Reviewing an antibody Fv designed against a Clostridiaceae dUTP diphosphatase

This site on dUTP diphosphatase from Clostridiaceae poses a mixed chemical problem. Its strands present nonpolar side chains and backbone hydrogen-bonding groups, while the neighbouring loops are rich in aspartate and glutamate. A binder has to cover the greasy surface while compensating the polar groups it takes away from water.

The target sequence is: MKIRIKYFDGAVRLKKIAKGNWIDVYSNKDVFVKEGERAMIPLGFALELPAGWEAHLAPRSSTFKTWGIIQTNSVGVVDDTYIGDEDQWHMPVYCLQSKDEDSSEGKGTWVRKGDKIGQFRIMEVMPSIEFEEVESFGNANRGGFGTTGKN

The starting antibody Fv is: VH: QVQLVQSGAEVKKPGASVKVSCKASGYTFTDPYIHWVRQAPGQGLEWMGTISLEDPYTNYAQKFQGRVSMTRDTSTSTVYMELSSLRYEDTAVYYCARKDLSFLFSFTMSSNGAFDYWGQGTLVTVSS VL: QSVLTQPASVSGSPGQSITISCTGTSSDFGDRYKVSWYQQHPGKAPKLMIYEDSKRSSGVSSRFSGSKSGNTASLTISGLQAEDEADYYCFSVGRGDQRVFGGGTKLTVL

Modelled complex:
């Protein structure tokens, strides 16, 4: 699959290194996130997702340990309408644990340009779903763990 | 608070140029794009183009290609729209506008945004 | 060149509901592009009412609602009031990130 990408000035270029891996993303600016406050971290690119595809943006396993920030929308969904030249991706964050307590900006954490703060994957959008409410499924109960056996 | 303050009204002759300024203050969490929209007397809204305050990015409406030039002064957070070879039909109120990108904190990044913040408008009159 | 088509005028009586349509082509208005709606009273800058097809801007009455189906977006105003008398514009993004306003609809409250 070929997807068109537009980079903003000074952006770290994205790489798809291995099959199945999520794609790392990088901050495109130095941003100080004050403890107890929100910020949007610009990621330095816009992406032309194919119609019927969306992206899921998440922190890396090291994001909180390194910067003390959490992603405020849990998983950022980038849908196939966010495909314009001006549609720079951002990672919305909250500083829960300061890493730079003595900065001239006060308590908080610095996210520097080039910091690898997140990752994403793409997926096909969910199919249309209509729920049919029922009183019972009529299936046998599976039971708890250990009831399925090895045999 | 985001505020957009434009330069004052202008009177120009046909064939001249006009340069309208728009000063932005109260930045949000992301870099603003400033859009220019005009409205001739008794007429509808017409998008002219956009400029980024931070990146070397402009996008002009096809109708104005070759006549419009947008520039910026990042030190004063000011953008300028210059329209050349003025004609009588260029008489209009010229607005700068920007979108609020706070929706990026929502679960889904979707839409190209909408213009939440408008300048007060600058009347440009083209007359002999 | 892309054009969004709106009726030139609509009218309604106080307390009634009205709907303003905005129709584009699939190349300029498809499901991937969101629609916003602006209200403009005479002599004033436009005010954002609806964004992303159906979301109300901050401070906008719940009497205003938006929807989009296929190539047609709709702005519906319920419980029509005299102050709703204004011009209404739809807006979207087209090919090459070109921004496009509809021609505008004058709402008259009788």
């Amino acid at each position: 699959m070929k997807i068109r990408i537009k980079y903003f000035d000074g952006a770290v270029r994205l790489k798809k290194i291995a099959k199945g891996n999520w794609i790392d993303v990088y901050s495109n600016k130095d941003v100080f996130v004050k403890e107890g406050e929100r910020a949007m971290i610009p990621l330095g690119f816009a992406l032309e997702l194919p119609a019927g595809w969306e992206a899921h943006l998440a922190p890396r396993s090291s994001t909180f340990k390194t910067w003390g920030i959490i992603q405020t929308n849990s998983v950022g969904v980038v849908d196939d309408t966010y495909i314009g030249d001006e549609d720079q991706w951002h990672m919305p964050v909250y500083c829960l644990q300061s890493k730079d307590e003595d900065s001239s900006e006060g308590k908080g954490t610095w996210v520097r340009k080039g910091d690898k703060i997140g990752q994403f994957r793409i997926m096909e959008v969910m199919p249309s779903i209509e729920f049919e409410e029922v009183e019972s499924f009529g299936n046998a109960n599976r039971g708890g763990f250990g009831t399925t056996g090895k045999n | 608070q985001v505020q957009l303050v434009q330069s004052g009204a202008e009177v120009k002759k046909p064939g001249a140029s006009v340069k309208v300024s728009c000063k932005a203050s109260g930045y949000t969490f992301t870099d603003p794009y400033i859009h220019w929209v005009r409205q001739a007397p008794g007429q509808g809204l017409e998008w002219m183009g956009t400029i980024s305050l931070e990146d070397p990015y402009t996008n002009y409406a096809q109708k104005f290609q070759g006549r419009v030039s947008m520039t910026r002064d990042t030190s004063t957070s000011t953008v300028y729209m210059e329209l050349s070879s003025l004609r009588y039909e260029d008489t209009a109120v010229y607005y700068c506008a920007r979108k609020d990108l706070s929706f990026l904190f929502s679960f889904t990044m979707s839409s190209n945004g909408a213009f939440d913040y408008w300048g007060q408008g600058t009347l440009v009159t083209v007359s002999s | 060149q892309s054009v969004l088509t709106q009726p030139a005028s609509v009218s309604g009586s106080p307390g009634q509901s009205i709907t303003i349509s905005c129709t584009g082509t699939s190349s300029d208005f498809g499901d991937r592009y969101k629609v916003s709606w602006y209200q403009q009273h005479p002599g004033k800058a436009p005010k954002l009412m609806i964004y992303e097809d159906s979301k109300r801007s901050s401070g906008v009455s719940s009497r205003f609602s938006g929807s989009k189906s296929g190539n047609t977006a709709s702005l519906t105003i319920s419980g029509l009031q005299a102050e709703d008398e204004a011009d209404y514009y739809c807006f979207s993004v087209g090919r090459g990130d070109q921004r496009v306003f509809g021609g505008g609809t004058k709402l008259t409250v009788l």

Every structure here is predicted, and each verdict on binding is computed from the modelled interface rather than measured. Residues are numbered sequentially along each chain, without an antibody numbering scheme. Each mutant is compared with the parent sequence, meaning the best design up to that point.

With heavy-chain F105L and T108S, the binder may well bind the target less avidly. Both positions lie in CDR-H3, where Phe105 rests against target Arg38, Ala39, Met40 and Pro92, and Thr108 against target Val77 and Asp79. The mutant cannot be placed reliably, so its contacts are unknown. Both mutations remove nonpolar surface, which plausibly loosens the fit, and neither is kept.

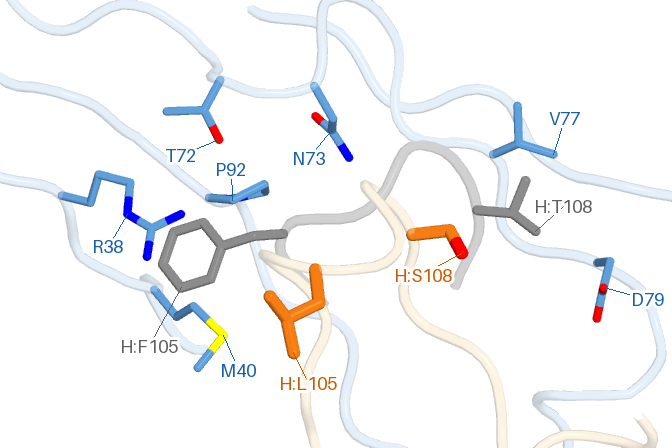
Heavy-chain F105L and T108S are laid onto the parent pose near target Arg38, Met40, Val77, Asp79 and Pro92, with old side chains gray, new ones orange and target residues blue. Each close-up shows one of several predicted models, with close polar atoms joined by dashes; the text follows the consensus of the predictions, so the two can differ.

Heavy-chain F29W with N112Q, compared with the parent sequence, is predicted to preserve affinity for the target. In CDR-H1, Phe29 touches target Met40, and the larger tryptophan also reaches target Arg38 and Ala39. Position 112 in CDR-H3 makes no consistent contact in either form. Heavy-chain Leu104 loses target Tyr82, which may offset the wider reach of the indole. The parent sequence stands.

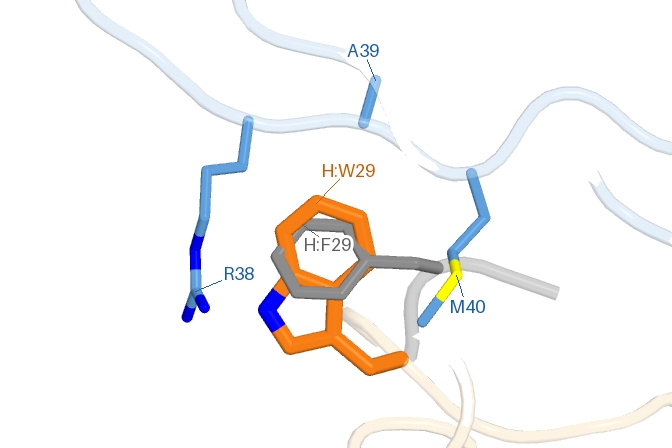
Heavy-chain F29W is shown with target Arg38, Ala39 and Met40.

Versus the parent sequence, the heavy-chain Y33N and M109K mutant is predicted to be much the weaker binder. Tyr33 in CDR-H1 lies against target Glu86. Met109 in CDR-H3 pairs its backbone with target Val77 and Asp79, much as a β-strand would, and contacts target Val78. No dependable pose emerges for the mutant. Placing a charge beside valine and removing an aromatic ring could each be costly, and both mutations are dropped.

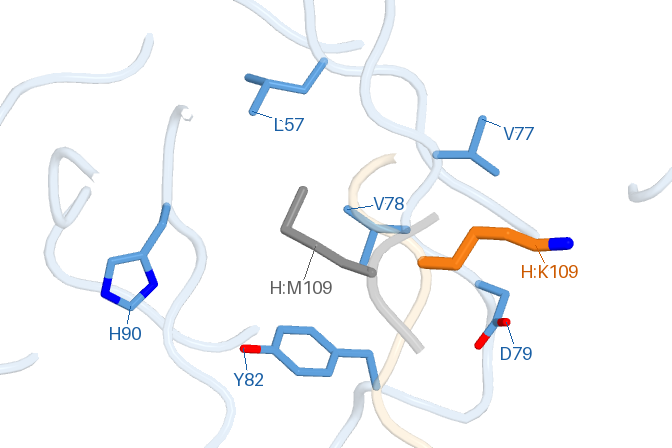
Heavy-chain M109K is shown with target Val77, Val78, Asp79 and Tyr82.

With heavy-chain Y33R and T50L, the binder is expected to hold the target less avidly, and the pair is discarded. In the parent, Tyr33 covers target Glu86 while Thr50 of CDR-H2 only grazes it. Arginine might seem a natural partner for glutamate, but the mutant has no well-defined placement to support that pairing. Loss of the flat ring or crowding by leucine could be responsible.

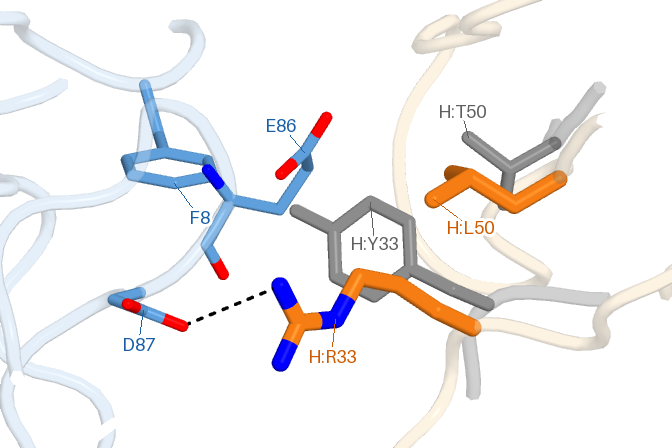
Heavy-chain Y33R and T50L are shown with target Phe8, Glu86 and Asp87.

Heavy-chain Y57N with S111D is predicted to reduce affinity relative to the parent sequence. Tyr57 in CDR-H2 also leans on target Glu86, and the backbone of Ser111 in CDR-H3 hydrogen-bonds to target Thr81. The new contacts are unresolved. Asparagine offers less surface than tyrosine, and aspartate brings negative charge toward an acidic loop, so either may contribute. Neither is retained.

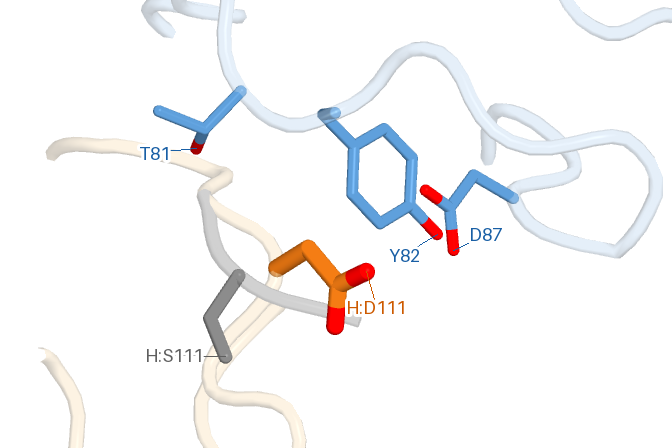
Heavy-chain S111D is shown with target Thr81, Tyr82 and Asp87.

Against the parent sequence, the heavy-chain Y33W and F105R mutant is computed to be the weaker binder by far, and it is set aside. It enlarges the ring beside target Glu86 and puts a cation where phenylalanine meets target Arg38, Ala39, Met40 and Pro92. Repulsion from Arg38 and poorer nonpolar packing are reasonable suspects, although the modelled complex is too uncertain to confirm them.

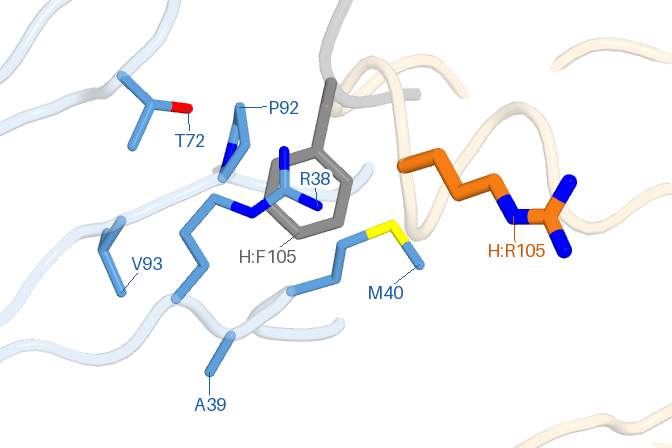
Heavy-chain F105R is laid onto the parent pose beside target Arg38, Ala39, Met40 and Pro92.

With heavy-chain S106D and F107N, the binder may well bind more avidly, according to the prediction. In the parent CDR-H3, the Ser106 backbone hydrogen-bonds to target Asn73, while Phe107 lies against target Val77 and pairs with its backbone. Both new residues merely brush Asn73. Elsewhere, heavy-chain Met109 gains target Trp89, and light-chain Asp97 meets target Glu86 but nears the like charge of target Asp87. Heavy-chain Phe29 loses target Met40, and heavy-chain Phe103 and Leu104 lose target Tyr82. The loop seems to resettle, but these contacts do not clearly explain the gain. Both mutations enter the parent sequence.

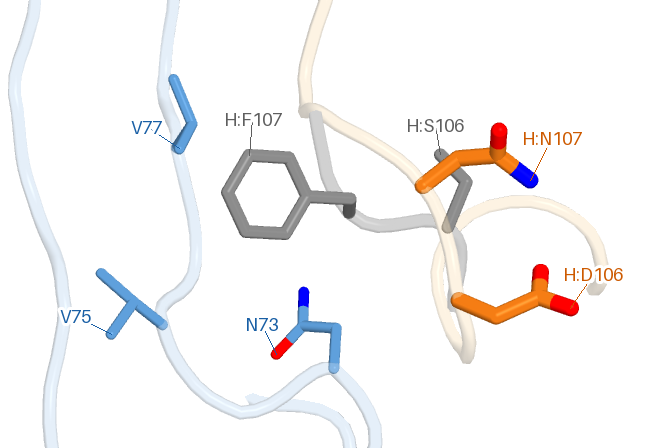
Heavy-chain S106D and F107N are shown with target Asn73, Val75 and Val77.

Heavy-chain P56N with light-chain D97S is predicted to leave affinity about where the new parent has it. Pro56 in CDR-H2 touches target Asp9, a contact that asparagine does not sustain. Asp97 in CDR-L3 hydrogen-bonds to the backbone of target Asp85 and Glu86 while sitting close to their negative charges, whereas serine only skims that loop. Relief of repulsion may balance the lost contacts. The pair is not adopted.

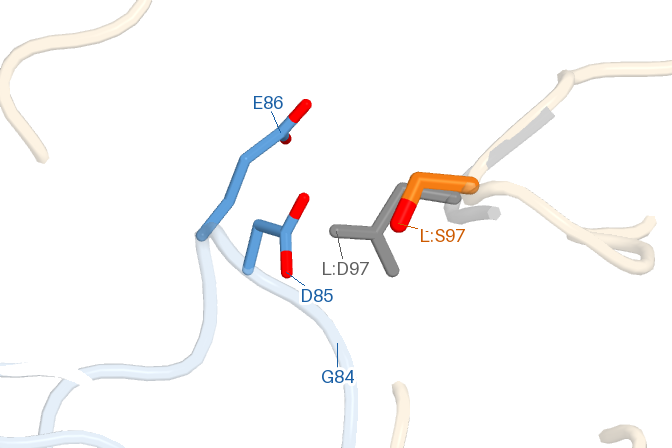
Light-chain D97S is shown with target Gly84, Asp85 and Glu86.

Versus the parent sequence, the heavy-chain F105E and S111E mutant is expected to be a far weaker binder. Phe105 occupies the patch around target Met40 and Pro92, with its backbone now bonded to target Thr72, and Ser111 fits against target Thr81. The mutant finds no convincing pose. One carboxylate would probably have to shed water on a largely nonpolar patch while the other faces an acidic loop. Both are rejected.

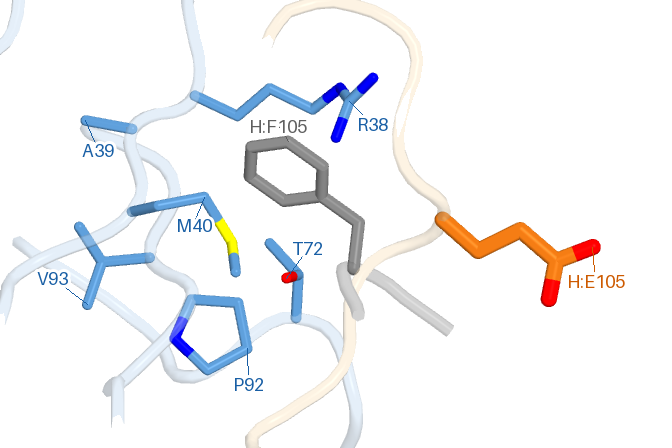
Heavy-chain F105E is shown with target Arg38, Met40, Thr72 and Pro92.

With heavy-chain F105W and M109L, the binder is predicted to bind much less avidly. Trp105 still covers target Arg38, Ala39, Met40 and Pro92 but loses both packing and the backbone hydrogen bond at target Thr72. Leu109 keeps the backbone pairing yet no longer reaches target Trp89. Heavy-chain Ser110 gains a hydrogen bond to target Asp79, while heavy-chain Tyr57 loses its bond to target Glu86. Both replacements are hydrophobic, which suggests that shape matters at one or both positions. The parent sequence is unchanged.

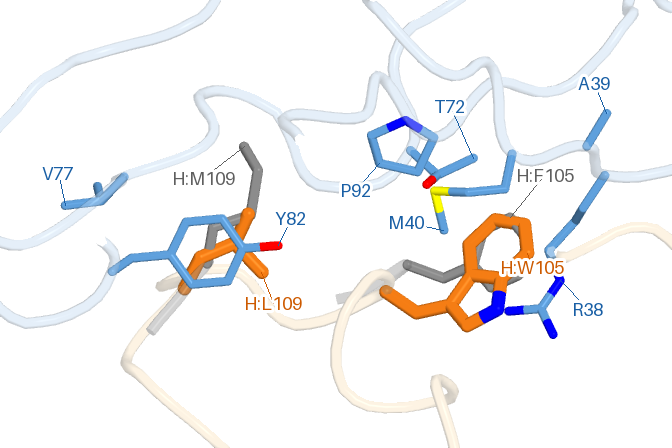
Heavy-chain F105W and M109L are shown with target Met40, Thr72, Val77, Tyr82 and Pro92.

Heavy-chain D55T with F105L, compared with the parent sequence, is predicted to reduce affinity sharply, and is not kept. Asp55 in CDR-H2 has only glancing contact with target Phe8 and Asp9, whereas Phe105 is well seated by target Met40 and Pro92. The mutant gives no trustworthy geometry. Leucine at 105 has now accompanied a loss with different partner mutations, which points toward the missing ring without isolating it.

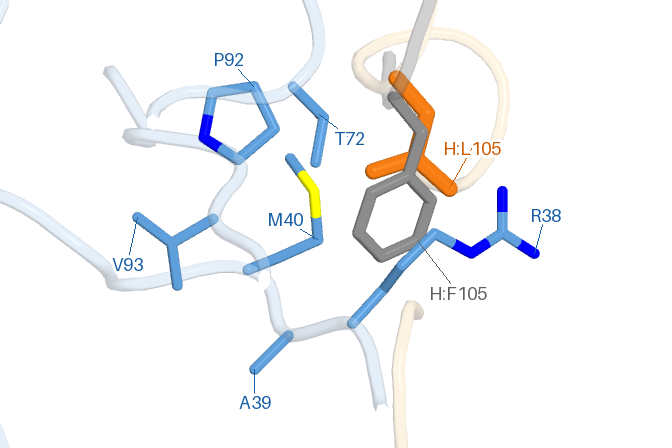
Heavy-chain F105L is shown with target Arg38, Met40, Thr72 and Pro92.

Beside the parent sequence, the heavy-chain Y27L and Y57W mutant is modelled as the weaker binder. Position 27 in CDR-H1 has no stable target contact before or after. Tyr57 touches target Asp85 and Glu86 and hydrogen-bonds to the latter, while tryptophan keeps only the packing against Glu86. Light-chain Asp97 also loses its grip on that glutamate, though heavy-chain Thr50 moves against it. Loss of the phenolic hydroxyl is a plausible cause, and the pair is dropped.

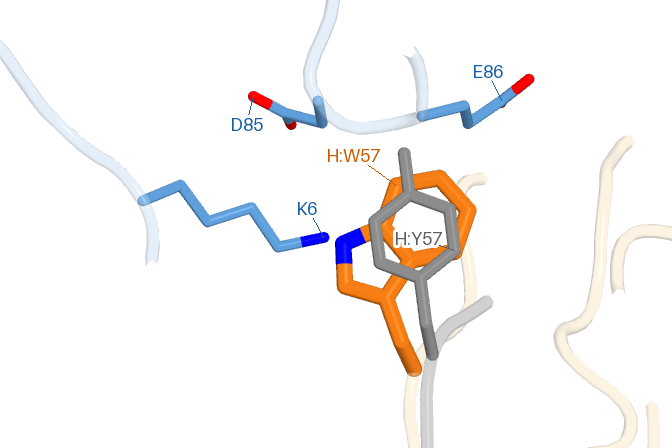
Heavy-chain Y57W is shown with target Lys6, Asp85 and Glu86.

With heavy-chain Y33W and light-chain R99S, the binder is expected to bind far less avidly. Both original residues engage target Glu86, Tyr33 by packing and Arg99 of CDR-L3 through a salt bridge. The mutant's position on the target is uncertain. Serine cannot replace the positive charge, and tryptophan may fit poorly in the space left by tyrosine. Neither goes forward.

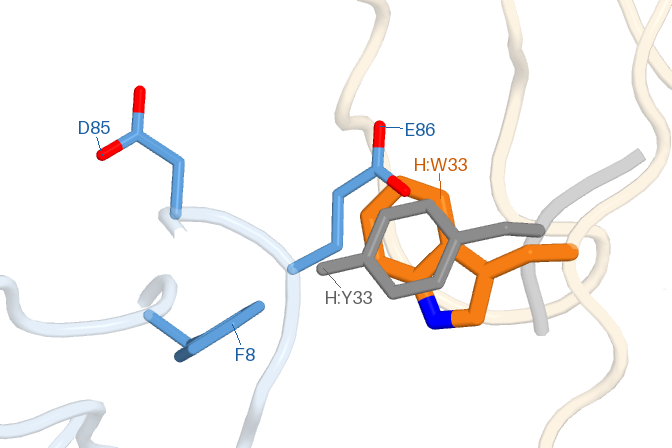
Heavy-chain Y33W is shown with target Phe8, Asp85 and Glu86.

Heavy-chain D55E with P56D, compared with the parent sequence, is predicted to enhance affinity. Where Asp55 hardly reaches target Phe8 and Asp9, the longer Glu55 lies against both and hydrogen-bonds to the Asp9 backbone. Asp56 touches Asp9 more lightly than proline does, and heavy-chain Tyr57 loses target Asp85. The extra reach, perhaps helped by a backbone freed from proline, appears to outweigh the like charges of Glu55 and Asp9. Both mutations are carried forward.

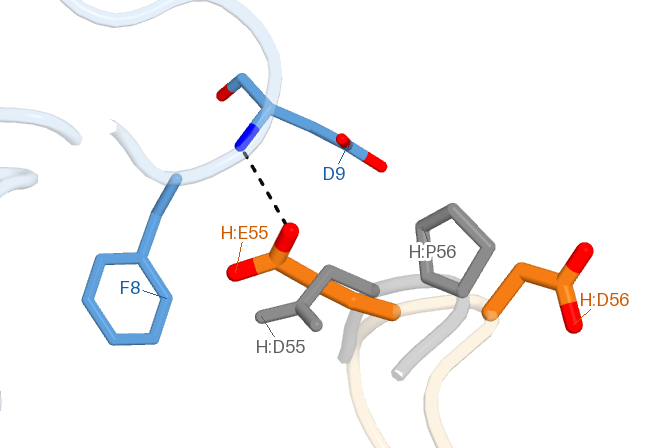
Heavy-chain D55E and P56D are shown with target Phe8 and Asp9.

Versus this updated parent sequence, the mutant with heavy-chain G113W and light-chain G30D is predicted to be the stronger binder. Neither glycine contacts the target consistently. Trp113 in CDR-H3 just grazes target Glu86, and Asp30 in CDR-L1 finds no lasting partner. Within the heavy chain, Leu104 gains packing against target His90, the Asp106 backbone bonds to target Asn73 in place of the Leu104 backbone, and Asn107 bonds to target Gln71. Heavy-chain Phe29 and Leu101 lose target Arg38 and His90, respectively. Replacing flexible glycines may help indirectly by shaping the loops. Both mutations join the parent sequence.

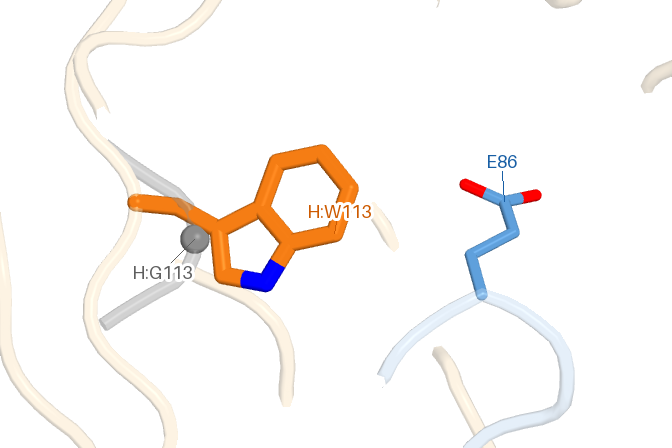
Heavy-chain G113W is shown with target Glu86.

With heavy-chain F29M and Y33I, the modelled binder may well bind less avidly. Phe29 rests on target Met40 and Tyr33 on target Glu86, and neither replacement maintains a contact. Heavy-chain Lys99 forms a salt bridge to Glu86, heavy-chain Trp113 closes against it and heavy-chain Phe103 regains target Tyr82, while heavy-chain Glu55 slips from target Asp9. The rearrangement apparently fails to make up for the missing rings, so the parent sequence stays.

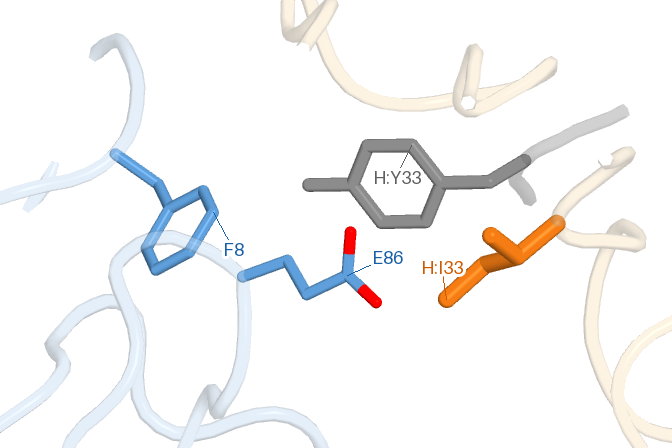
Heavy-chain Y33I is shown with target Phe8 and Glu86.

Heavy-chain T108R with light-chain K34R is predicted to preserve the affinity of the parent sequence. Thr108 by now only brushes target Val77, and arginine forms a salt bridge with target Asp79. Position 34 in CDR-L1 holds no steady contact either way. Heavy-chain Phe29 gains target Ala39, but heavy-chain Asn107 loses its bond to the backbone of target Ser74. That loss and the cost of desolvating the charges may cancel the new bridge. The mutations are not taken up.

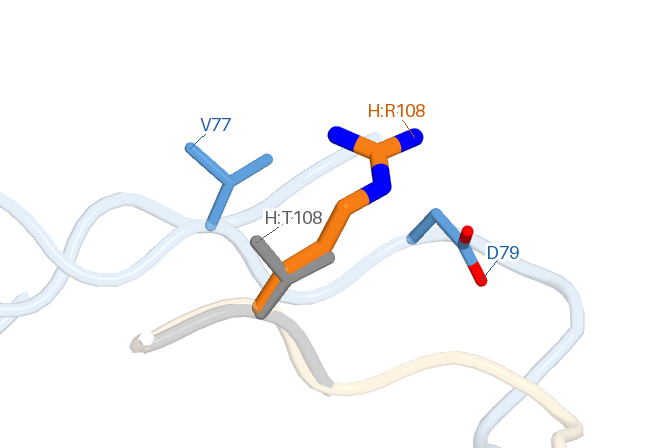
Heavy-chain T108R is shown with target Val77 and Asp79.

The best design overall carries heavy-chain D55E, P56D, S106D, F107N and G113W with light-chain G30D. It is predicted to bind far better than the starting Fv, with moderate confidence in the modelled interface.

Its sequence is: VH: QVQLVQSGAEVKKPGASVKVSCKASGYTFTDPYIHWVRQAPGQGLEWMGTISLEEDYTNYAQKFQGRVSMTRDTSTSTVYMELSSLRYEDTAVYYCARKDLSFLFDNTMSSNWAFDYWGQGTLVTVSS VL: QSVLTQPASVSGSPGQSITISCTGTSSDFDDRYKVSWYQQHPGKAPKLMIYEDSKRSSGVSSRFSGSKSGNTASLTISGLQAEDEADYYCFSVGRGDQRVFGGGTKLTVL

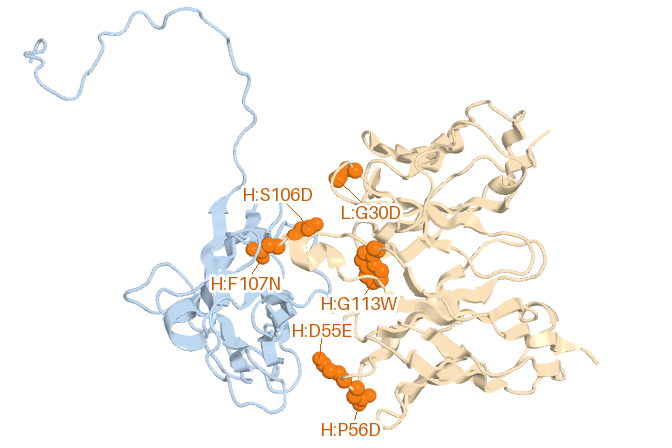
The whole final complex is shown with the target pale blue, the binder pale orange and side chains that differ from the start as orange spheres.

The predictions favor a CDR-H3 that combines backbone pairing with closely fitted side chains, though every mutation comes paired with another, so single-position preferences are inferences. In the heavy chain, they favor Phe105 against target Arg38, Ala39 and Met40, with Leu104 beside it on target Met40 and His90. Unbranched Met109 suits target Val78, Tyr82 and Trp89 while pairing with the backbone of target Val77 and Asp79. Small, neutral Ser111 suits target Thr81. Position 107 is well served by asparagine, which in the final model bonds to target Gln71 and to the backbone of target Thr72, Ser74, Val75 and Val77.

Around target Glu86, the predictions favor heavy-chain Tyr33 for packing, heavy-chain Tyr57 and Asn59 for hydrogen bonds, and light-chain Arg99 for the countercharge. Heavy-chain Glu55 has the length to reach target Phe8 and Asp9, while salt bridges join heavy-chain Glu54 to target Lys29 and light-chain Arg32 to target Asp80. Heavy-chain Trp113 and light-chain Asp30 are favored as a pair despite little direct contact. The predictions disfavor charge at heavy-chain 105, lysine at 109, acids at 111 and replacement of heavy-chain Tyr33 or Tyr57. Even conservative hydrophobic swaps at heavy-chain 105 and 109 accompany losses in predicted affinity, and a larger ring or an added salt bridge offers no assurance of a gain.